Researcher: The target is a HigA2-like helix-turn-helix domain-containing protein, and the binder is a nanobody, numbered sequentially along its chain rather than by an antibody scheme.

Target sequence: MSNQNVFEFVTDDPIRFNMLALKSKLVMVLVNLIRNKEWSQAEAARQLKVSQPRMSNLFKGQLDKFSIDTLLEMILGVGYKLDMDFDPSNGREPLELTLKKAVL

Starting nanobody: QLQLVESGGGLVQAGGSMRLSCAASGTIIGYVMGWHRQAPGKQRELVARIFADLIKYDDSVKGRFTISRDNTKNTVYLQMNSLKVEDTAVYYCAAISVSRYLRGGGFDYWGQGTQVTVSS

Backbone model:
């Protein structure tokens, strides 16, 4: 089977593509955390103090409706944080991100 | 291990319309989704792909085909209008995680295909 090179998709607007890719990952993390709490969308909206339509947009993956700042704030609101470890002496992988329980 | 199942193919007269569906076994939010097709004796070719609001079509289908997605149903669609005999092919749904895509990967997950036959 032949596969076409998918890099053509990125070359038209690579910055926007990368921002959307990051947002998609943060939305997946947030939705998974909400589901692990066993919250309905209505309960999640109440807990995170957002409207039910906004919560619906999150579960629909409407990435353009959310900033990265907002997604990070909502992850904190569920009780978790993205913990960043930067080691400039690690020439291969100097930055590590992990999801940890937040102490708020 | 995302599993993809296509449906909606069949026989249609030239000039007609048809809608294909691709049901995924899990969330598609973090995936680049695509439709490919393979006509008899030809190589498989990309028809359309979608990620978030970013869409690209092969030139042969622009203005006639529309790709869309419903993330809440984990489903991707291909609306095919003004069908031509040369659109006859097996149509495949495909997916690749956005992370693999950014590393230059090709589509990792494929459905079994659905036959579309356009008669004159």
């Amino acid at each position: 089977m032949s596969n076409q090179n998918v890099f053509e998709f990125v070359t038209d607007d690579p910055i926007r593509f990368n921002m959307l890719a990051l947002k998609s990952k943060l939305v997946m993390v947030l939705v998974n955390l909400i589901r692990n709490k066993e919250w309905s969308q209505a309960e999640a909206a109440r807990q995170l103090k957002v409207s039910q339509p906004r919560m619906s947009n999150l579960f629909k993956g409407q990435l353009d409706k959310f900033s990265i700042d907002t997604l990070l704030e909502m992850i904190l609101g569920v009780g978790y944080k993205l913990d960043m470890d930067f080691d400039p002496s690690n020439g291969r992988e100097p930055l590590e991100l992990t999801l940890k329980k937040a102490v708020l | 291990q995302l599993q993809l199942v296509e449906s909606g193919g069949g026989l249609v007269q030239a000039g007609g319309s048809m809608r294909l569906s691709c049901a995924a076994s899990g969330t598609i939010i973090g995936y680049v989704m695509g439709w490919h097709r393979q006509a008899p004796g030809k190589q498989r070719e990309l028809v359309a792909r979608i990620f978030a609001d970013l869409i690209k079509y092969d030139d042969s289908v622009k203005g006639r085909f529309t790709i869309s997605r419903d993330n809440t149903k984990n489903t991707v669609y291909l609306q095919m209008n003004s069908l031509k005999v040369e659109d006859t092919a097996v149509y495949y749904c495909a997916a690749i995680s956005v992370s693999r895509y950014l590393r230059g990967g090709g589509f990792d997950y494929w459905g079994q295909g659905t036959q579309v036959t356009v008669s004159s």

Where does it sit?

Modeller: On a largely helical surface, with the target's hydrophobic F9, F17, L20 and A21 under CDR2 and CDR3, and its S24 and M28 under CDR1. All structures and outcomes here are computed rather than measured, so real binding may differ.

Researcher: What happens to binding if the first trial is D53->N + S99->D?

Modeller: It is predicted to stay roughly unchanged. In CDR2, D53 forms a salt bridge with target R16, whereas the neutral asparagine hydrogen-bonds to target R16 and D64. In CDR3, S99 only grazes target K25, while aspartate makes a salt bridge with it. The trades may cancel out. The starting design remains the parent sequence, the best so far on which each trial builds.

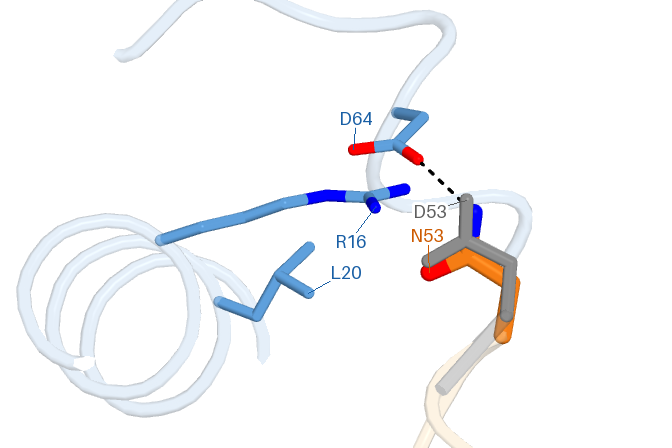
D53->N near target R16, L20 and D64, with the old side chain gray, the new one orange and target residues blue. Dashes in these pictures mark polar contacts in a single prediction; the text follows the consensus of the predictions, so the two can differ.

Researcher: Would you label I96->V + L102->V a gain, a loss or neutral?

Modeller: Neutral, by prediction, so neither is kept. Both CDR3 side chains lose a carbon. Position 96 has no lasting target contact either way, and valine at 102 rests against target F17 as leucine does.

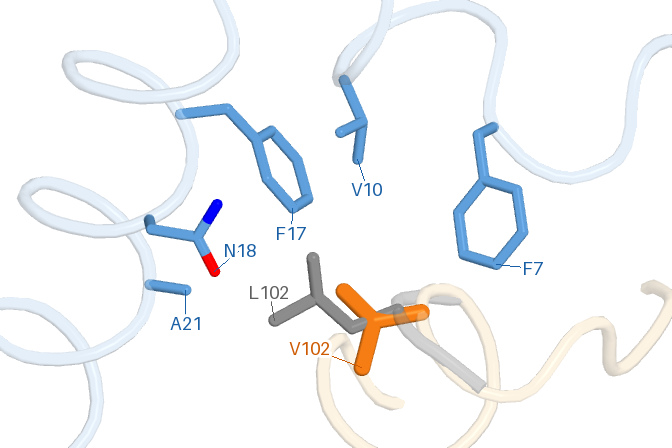
L102->V beside target F7, V10, F17, N18 and A21.

Researcher: Does G30->T sacrifice binding strength?

Modeller: No, predicted strength improves. This CDR1 glycine only skims target S24 and M28, while threonine packs against both and against target K25. A small branched side chain probably fills space left empty along the helix. T30 joins the parent sequence.

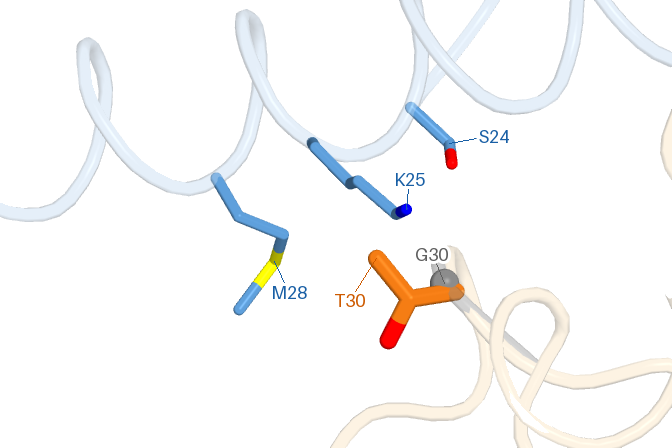
G30->T with target S24, K25 and M28.

Researcher: Weaker or stronger: the binder with I96->V alone?

Modeller: Neither, in the prediction. Neither side chain holds a steady contact with the target, so the extra methyl group seems dispensable at this stage. I96 stays.

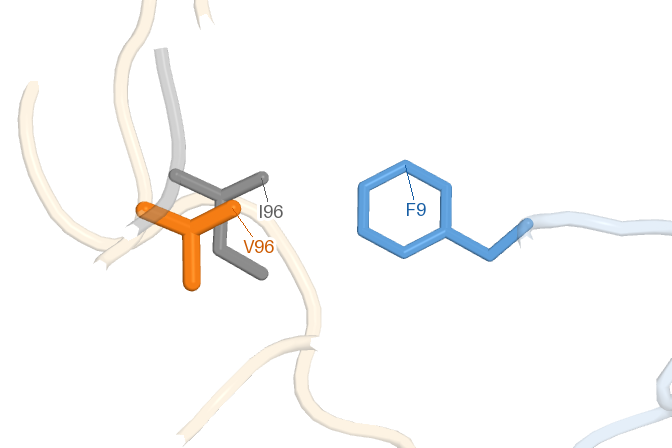
I96->V with target F9.

Researcher: Were the binder to carry R49->V + R100->G, how would it fare against the parent sequence?

Modeller: Likely better. In CDR2, R49 by now only brushes target F9, V10 and T11, whereas valine settles against F9 and V10. Position 100 in CDR3 has no steady contact before or after. The binder's A52, Y101 and F107 also gain packing against target L63, F7 and V6, respectively. A compact hydrophobe plausibly suits this nonpolar patch better than a long charged chain, but glycine may also help the loop adjust, so neither gets sole credit. Both are carried forward.

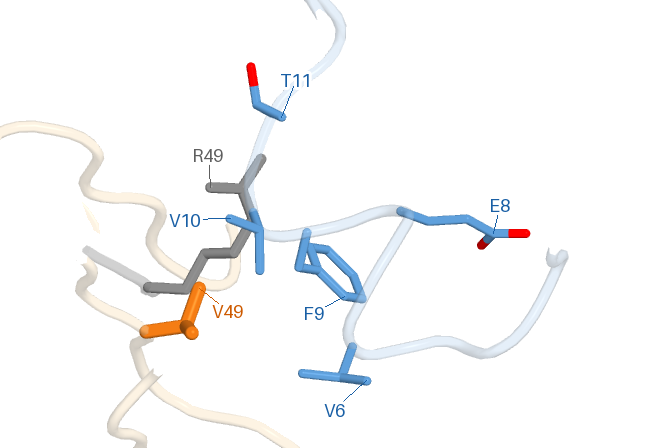
R49->V near target V6, E8, F9, V10 and T11.

Researcher: What happens to binding with F51->L + Y101->L?

Modeller: Little change is predicted. F51 in CDR2 spans target F17, L20, A21 and S24, and leucine retains only F17. In CDR3, leucine at 101 keeps the tyrosine's packing on target V6, F7, V10 and F17 but loses its hydrogen bond to the F7 backbone. New contacts, from binder D58 to target F9 and binder V98 to target K25, may compensate. The parent sequence stands.

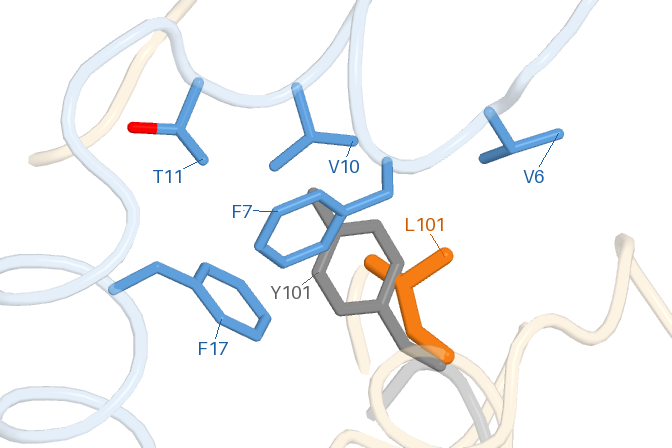
Y101->L among target V6, F7, V10, T11 and F17.

Researcher: Gain, loss or neutral for D53->W + L54->A?

Modeller: A predicted loss, so both are dropped. Tryptophan packs against target D64 and hydrogen-bonds to it, removing a close pairing of negative charges, but gives up the salt bridge to target R16. Next door, L54 touches target T11, F17 and L20, while alanine touches V10 and F17. Losing the charge pair, the leucine's bulk or both could be responsible.

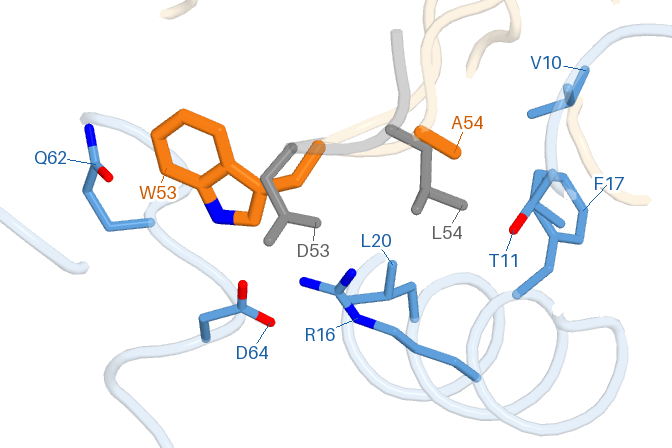
D53->W + L54->A with target V10, T11, R16, F17, L20 and D64.

Researcher: Does G106->A cost any binding strength?

Modeller: No, strength is expected to hold. This CDR3 glycine lightly touches target Q4 and V6, and alanine is just as marginal against target N3 and Q4. The added methyl group finds little to do, and G106 stays.

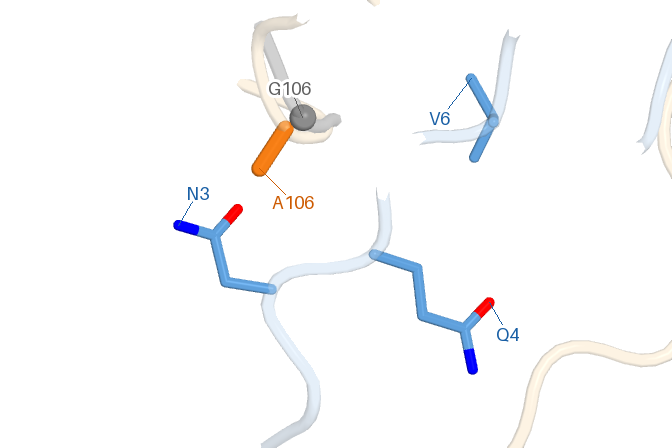
G106->A near target N3, Q4 and V6.

Researcher: Weaker or stronger with V49->R + G100->V?

Modeller: Weaker, as modelled. Arginine still lies against target F9 and hydrogen-bonds to its backbone, but lacks valine's packing on target V10. Position 100 still has no stable contact, and binder Y101 loses target F7. That fits a preference for a small hydrophobe at 49, though valine at 100 could also constrain the loop. Neither is adopted.

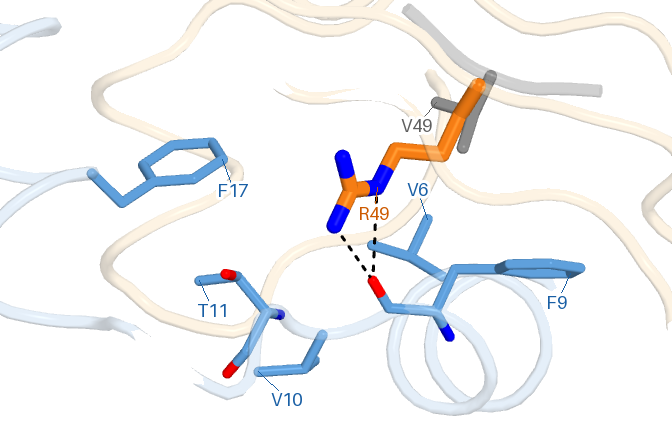
V49->R beside target V6, F9, V10, T11 and F17.

Researcher: How would T30->Y + F51->L fare relative to the parent sequence?

Modeller: Likely far worse, so the pair is set aside. Tyrosine reaches target V27 and M28, abandoning threonine's contacts with S24 and K25, and leucine at 51 also lets go of target S24. The binder shifts, its Y101 losing target V10 and its L102 losing target F17. Since F51->L is tolerated in an earlier pairing, the bulky ring at 30 is the likelier cause, though this trial doesn't isolate it.

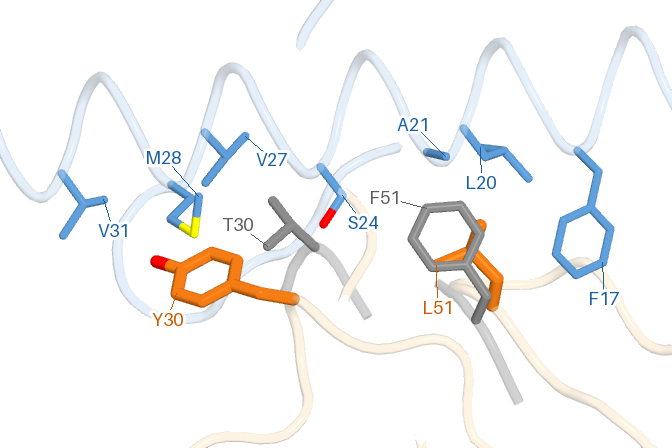
T30->Y + F51->L with target F17, L20, A21, S24, V27 and M28.

Researcher: What happens if we go with T30->K?

Modeller: Predicted binding gets much weaker. Where threonine sits against target S24, K25 and M28, lysine hardly reaches S24 and M28, and binder F107 loses target V6 as well. A long side chain probably fits this spot poorly, and its positive charge may be unwelcome near target K25. T30 stays.

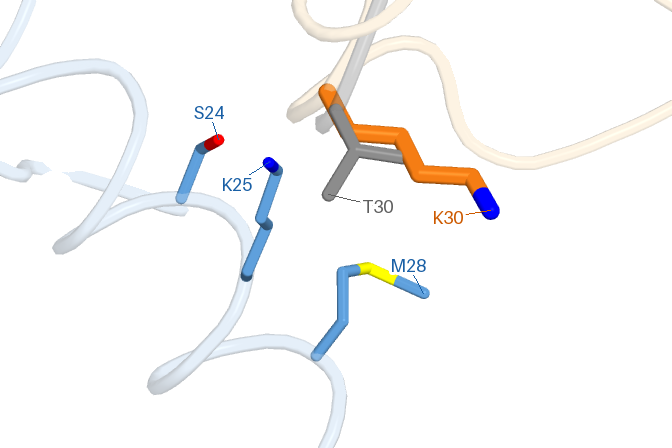
T30->K with target S24, K25 and M28.

Researcher: How would you label I29->N + G105->V: gain, loss or neutral?

Modeller: A loss, by prediction. I29 in CDR1 packs against target S24, while the polar asparagine only grazes target S24 and V27. In CDR3, glycine's faint contacts with target Q4 and V6 disappear with valine. Reduced packing or a stiffer loop could explain it, and neither substitution is kept.

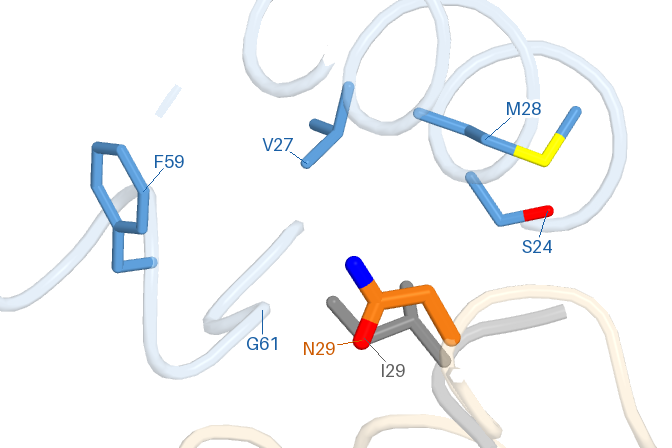
I29->N near target S24, V27, M28, F59 and G61.

Researcher: Does L102->V + D108->A sacrifice strength?

Modeller: No, computed strength improves. The binder changes pose, and position 102 moves from target F17 and N18 to target Q4, V6 and F9. Binder F107 gains target F9, and binder I29 trades target S24 for V27 and G61, although binder K56 and Y101 lose target F9 and F7, respectively. Position 108 in CDR3 has no steady contact in either form. L102->V gives no gain in its earlier pairing, so the benefit may depend on removing the charge at 108 or on the substitutions adopted since. Both enter the parent sequence.

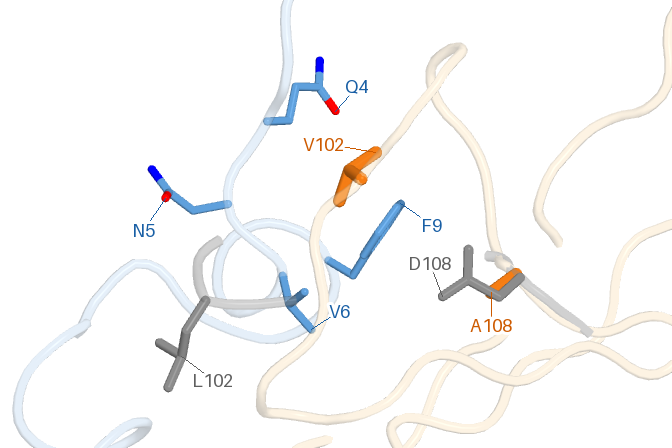
L102->V + D108->A with target Q4, N5, V6 and F9, the old binder laid onto the new pose.

Researcher: Weaker or stronger: G100->L + V102->L?

Modeller: Weaker is the prediction. Leucine at 102 returns to target F17, leaving Q4, V6 and F9, while leucine at 100 loses glycine's light touch on target V6. Binder V32 and I96 also come off target V6, and binder F107 off target F9. Extra packing on target F17 apparently doesn't make up for loosening this N-terminal patch. The parent sequence is unchanged.

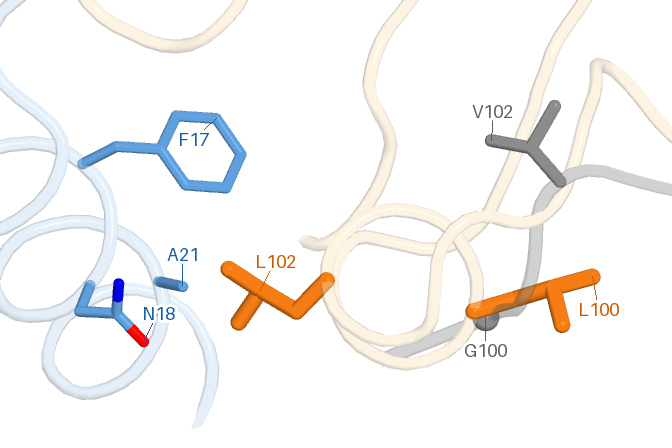
G100->L + V102->L with target F17, N18 and A21, the old binder laid onto the new pose.

Researcher: Were the binder to carry V49->R + V98->P, how would it compare?

Modeller: Likely far worse than the parent sequence. Arginine again keeps target F9 but not V10, and proline in CDR3 keeps target A21 but not F17. The pose shifts, with binder K56 also losing target V10. Proline's rigid backbone may distort the loop on top of any cost from arginine. Neither goes forward.

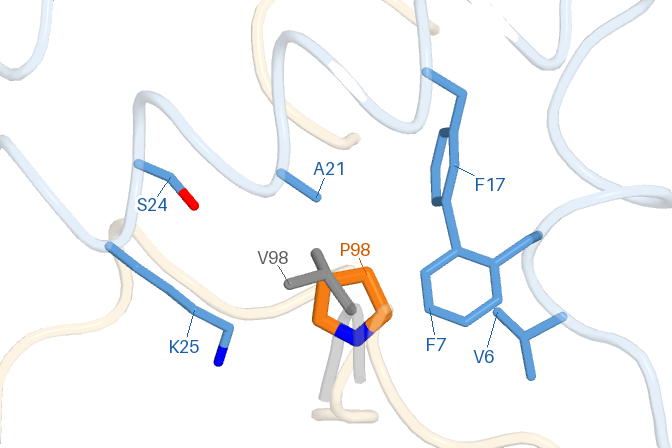
V98->P near target F17, A21, S24 and K25.

Researcher: What does R103->V do to binding?

Modeller: Nothing much, according to the prediction. This CDR3 arginine just skims target N3, and valine just skims target M1, so neither appears to contribute much. R103 stays.

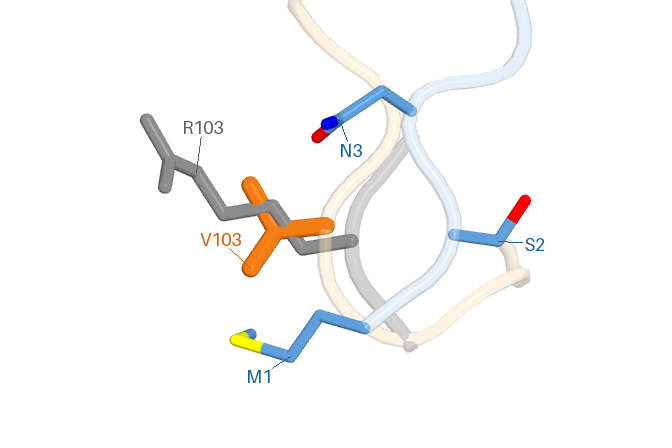
R103->V beside target M1, S2 and N3.

Researcher: Is F51->Y + L54->A a gain, a loss or neutral?

Modeller: A large predicted loss. Tyrosine hydrogen-bonds to the backbone of target L20 and A21 but no longer packs on A21 and S24. Alanine reduces leucine's packing on target V10, T11 and L20 to a faint touch on V10. The binder shifts, and its V102 leaves target Q4, V6 and F9. The hydroxyl may be awkward on this nonpolar surface, and the alanine may leave a gap, but their effects can't be separated. Both are discarded.

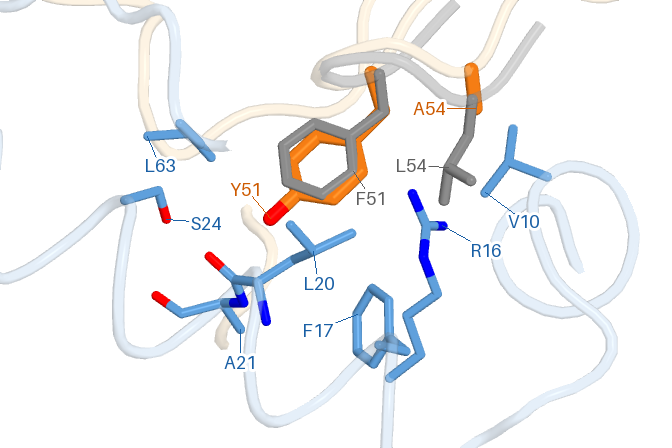
F51->Y + L54->A with target V10, F17, L20, A21 and S24.

Researcher: Which design is best overall?

Modeller: The one carrying G30->T + R49->V + R100->G + L102->V + D108->A. It is predicted to bind far better than the start, with a confidently modelled interface.

Final sequence: QLQLVESGGGLVQAGGSMRLSCAASGTIITYVMGWHRQAPGKQRELVAVIFADLIKYDDSVKGRFTISRDNTKNTVYLQMNSLKVEDTAVYYCAAISVSGYVRGGGFAYWGQGTQVTVSS

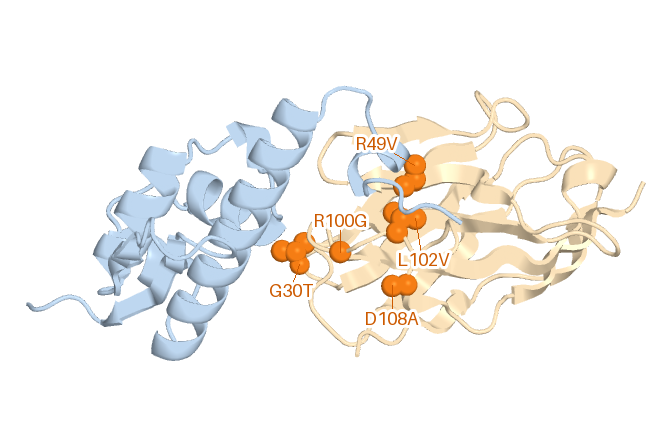
The final complex, with the target pale blue, the binder pale orange and side chains that differ from the start as orange spheres.

Researcher: So what does this target want from a binder?

Modeller: The predictions favor close, mostly hydrophobic packing on two patches. Along the target helix from F17 to M28, the binder places a small threonine at 30, phenylalanine at 51 and aliphatic side chains at 29, 54 and 98. Against target V6, F9 and V10, it uses compact valines at 49 and 102, supported by V32, I96 and F107. Around these, binder D53 and K56 form salt bridges with target R16 and D12, and binder S99 hydrogen-bonds to target K25. Only the benefit of T30 is isolated, since the other gains come in pairs.

On the binder, the predictions argue against lysine at 30 and, less certainly because they come from paired substitutions, against tyrosine at 30 or 51, asparagine at 29, arginine at 49, tryptophan at 53, alanine at 54, proline at 98 and bulkier replacements for glycine at 100 or 105. The substitutions at peripheral positions 103 and 106 make little difference. Overall, they favor keeping the nonpolar fit intact over trading it for extra hydrogen bonds.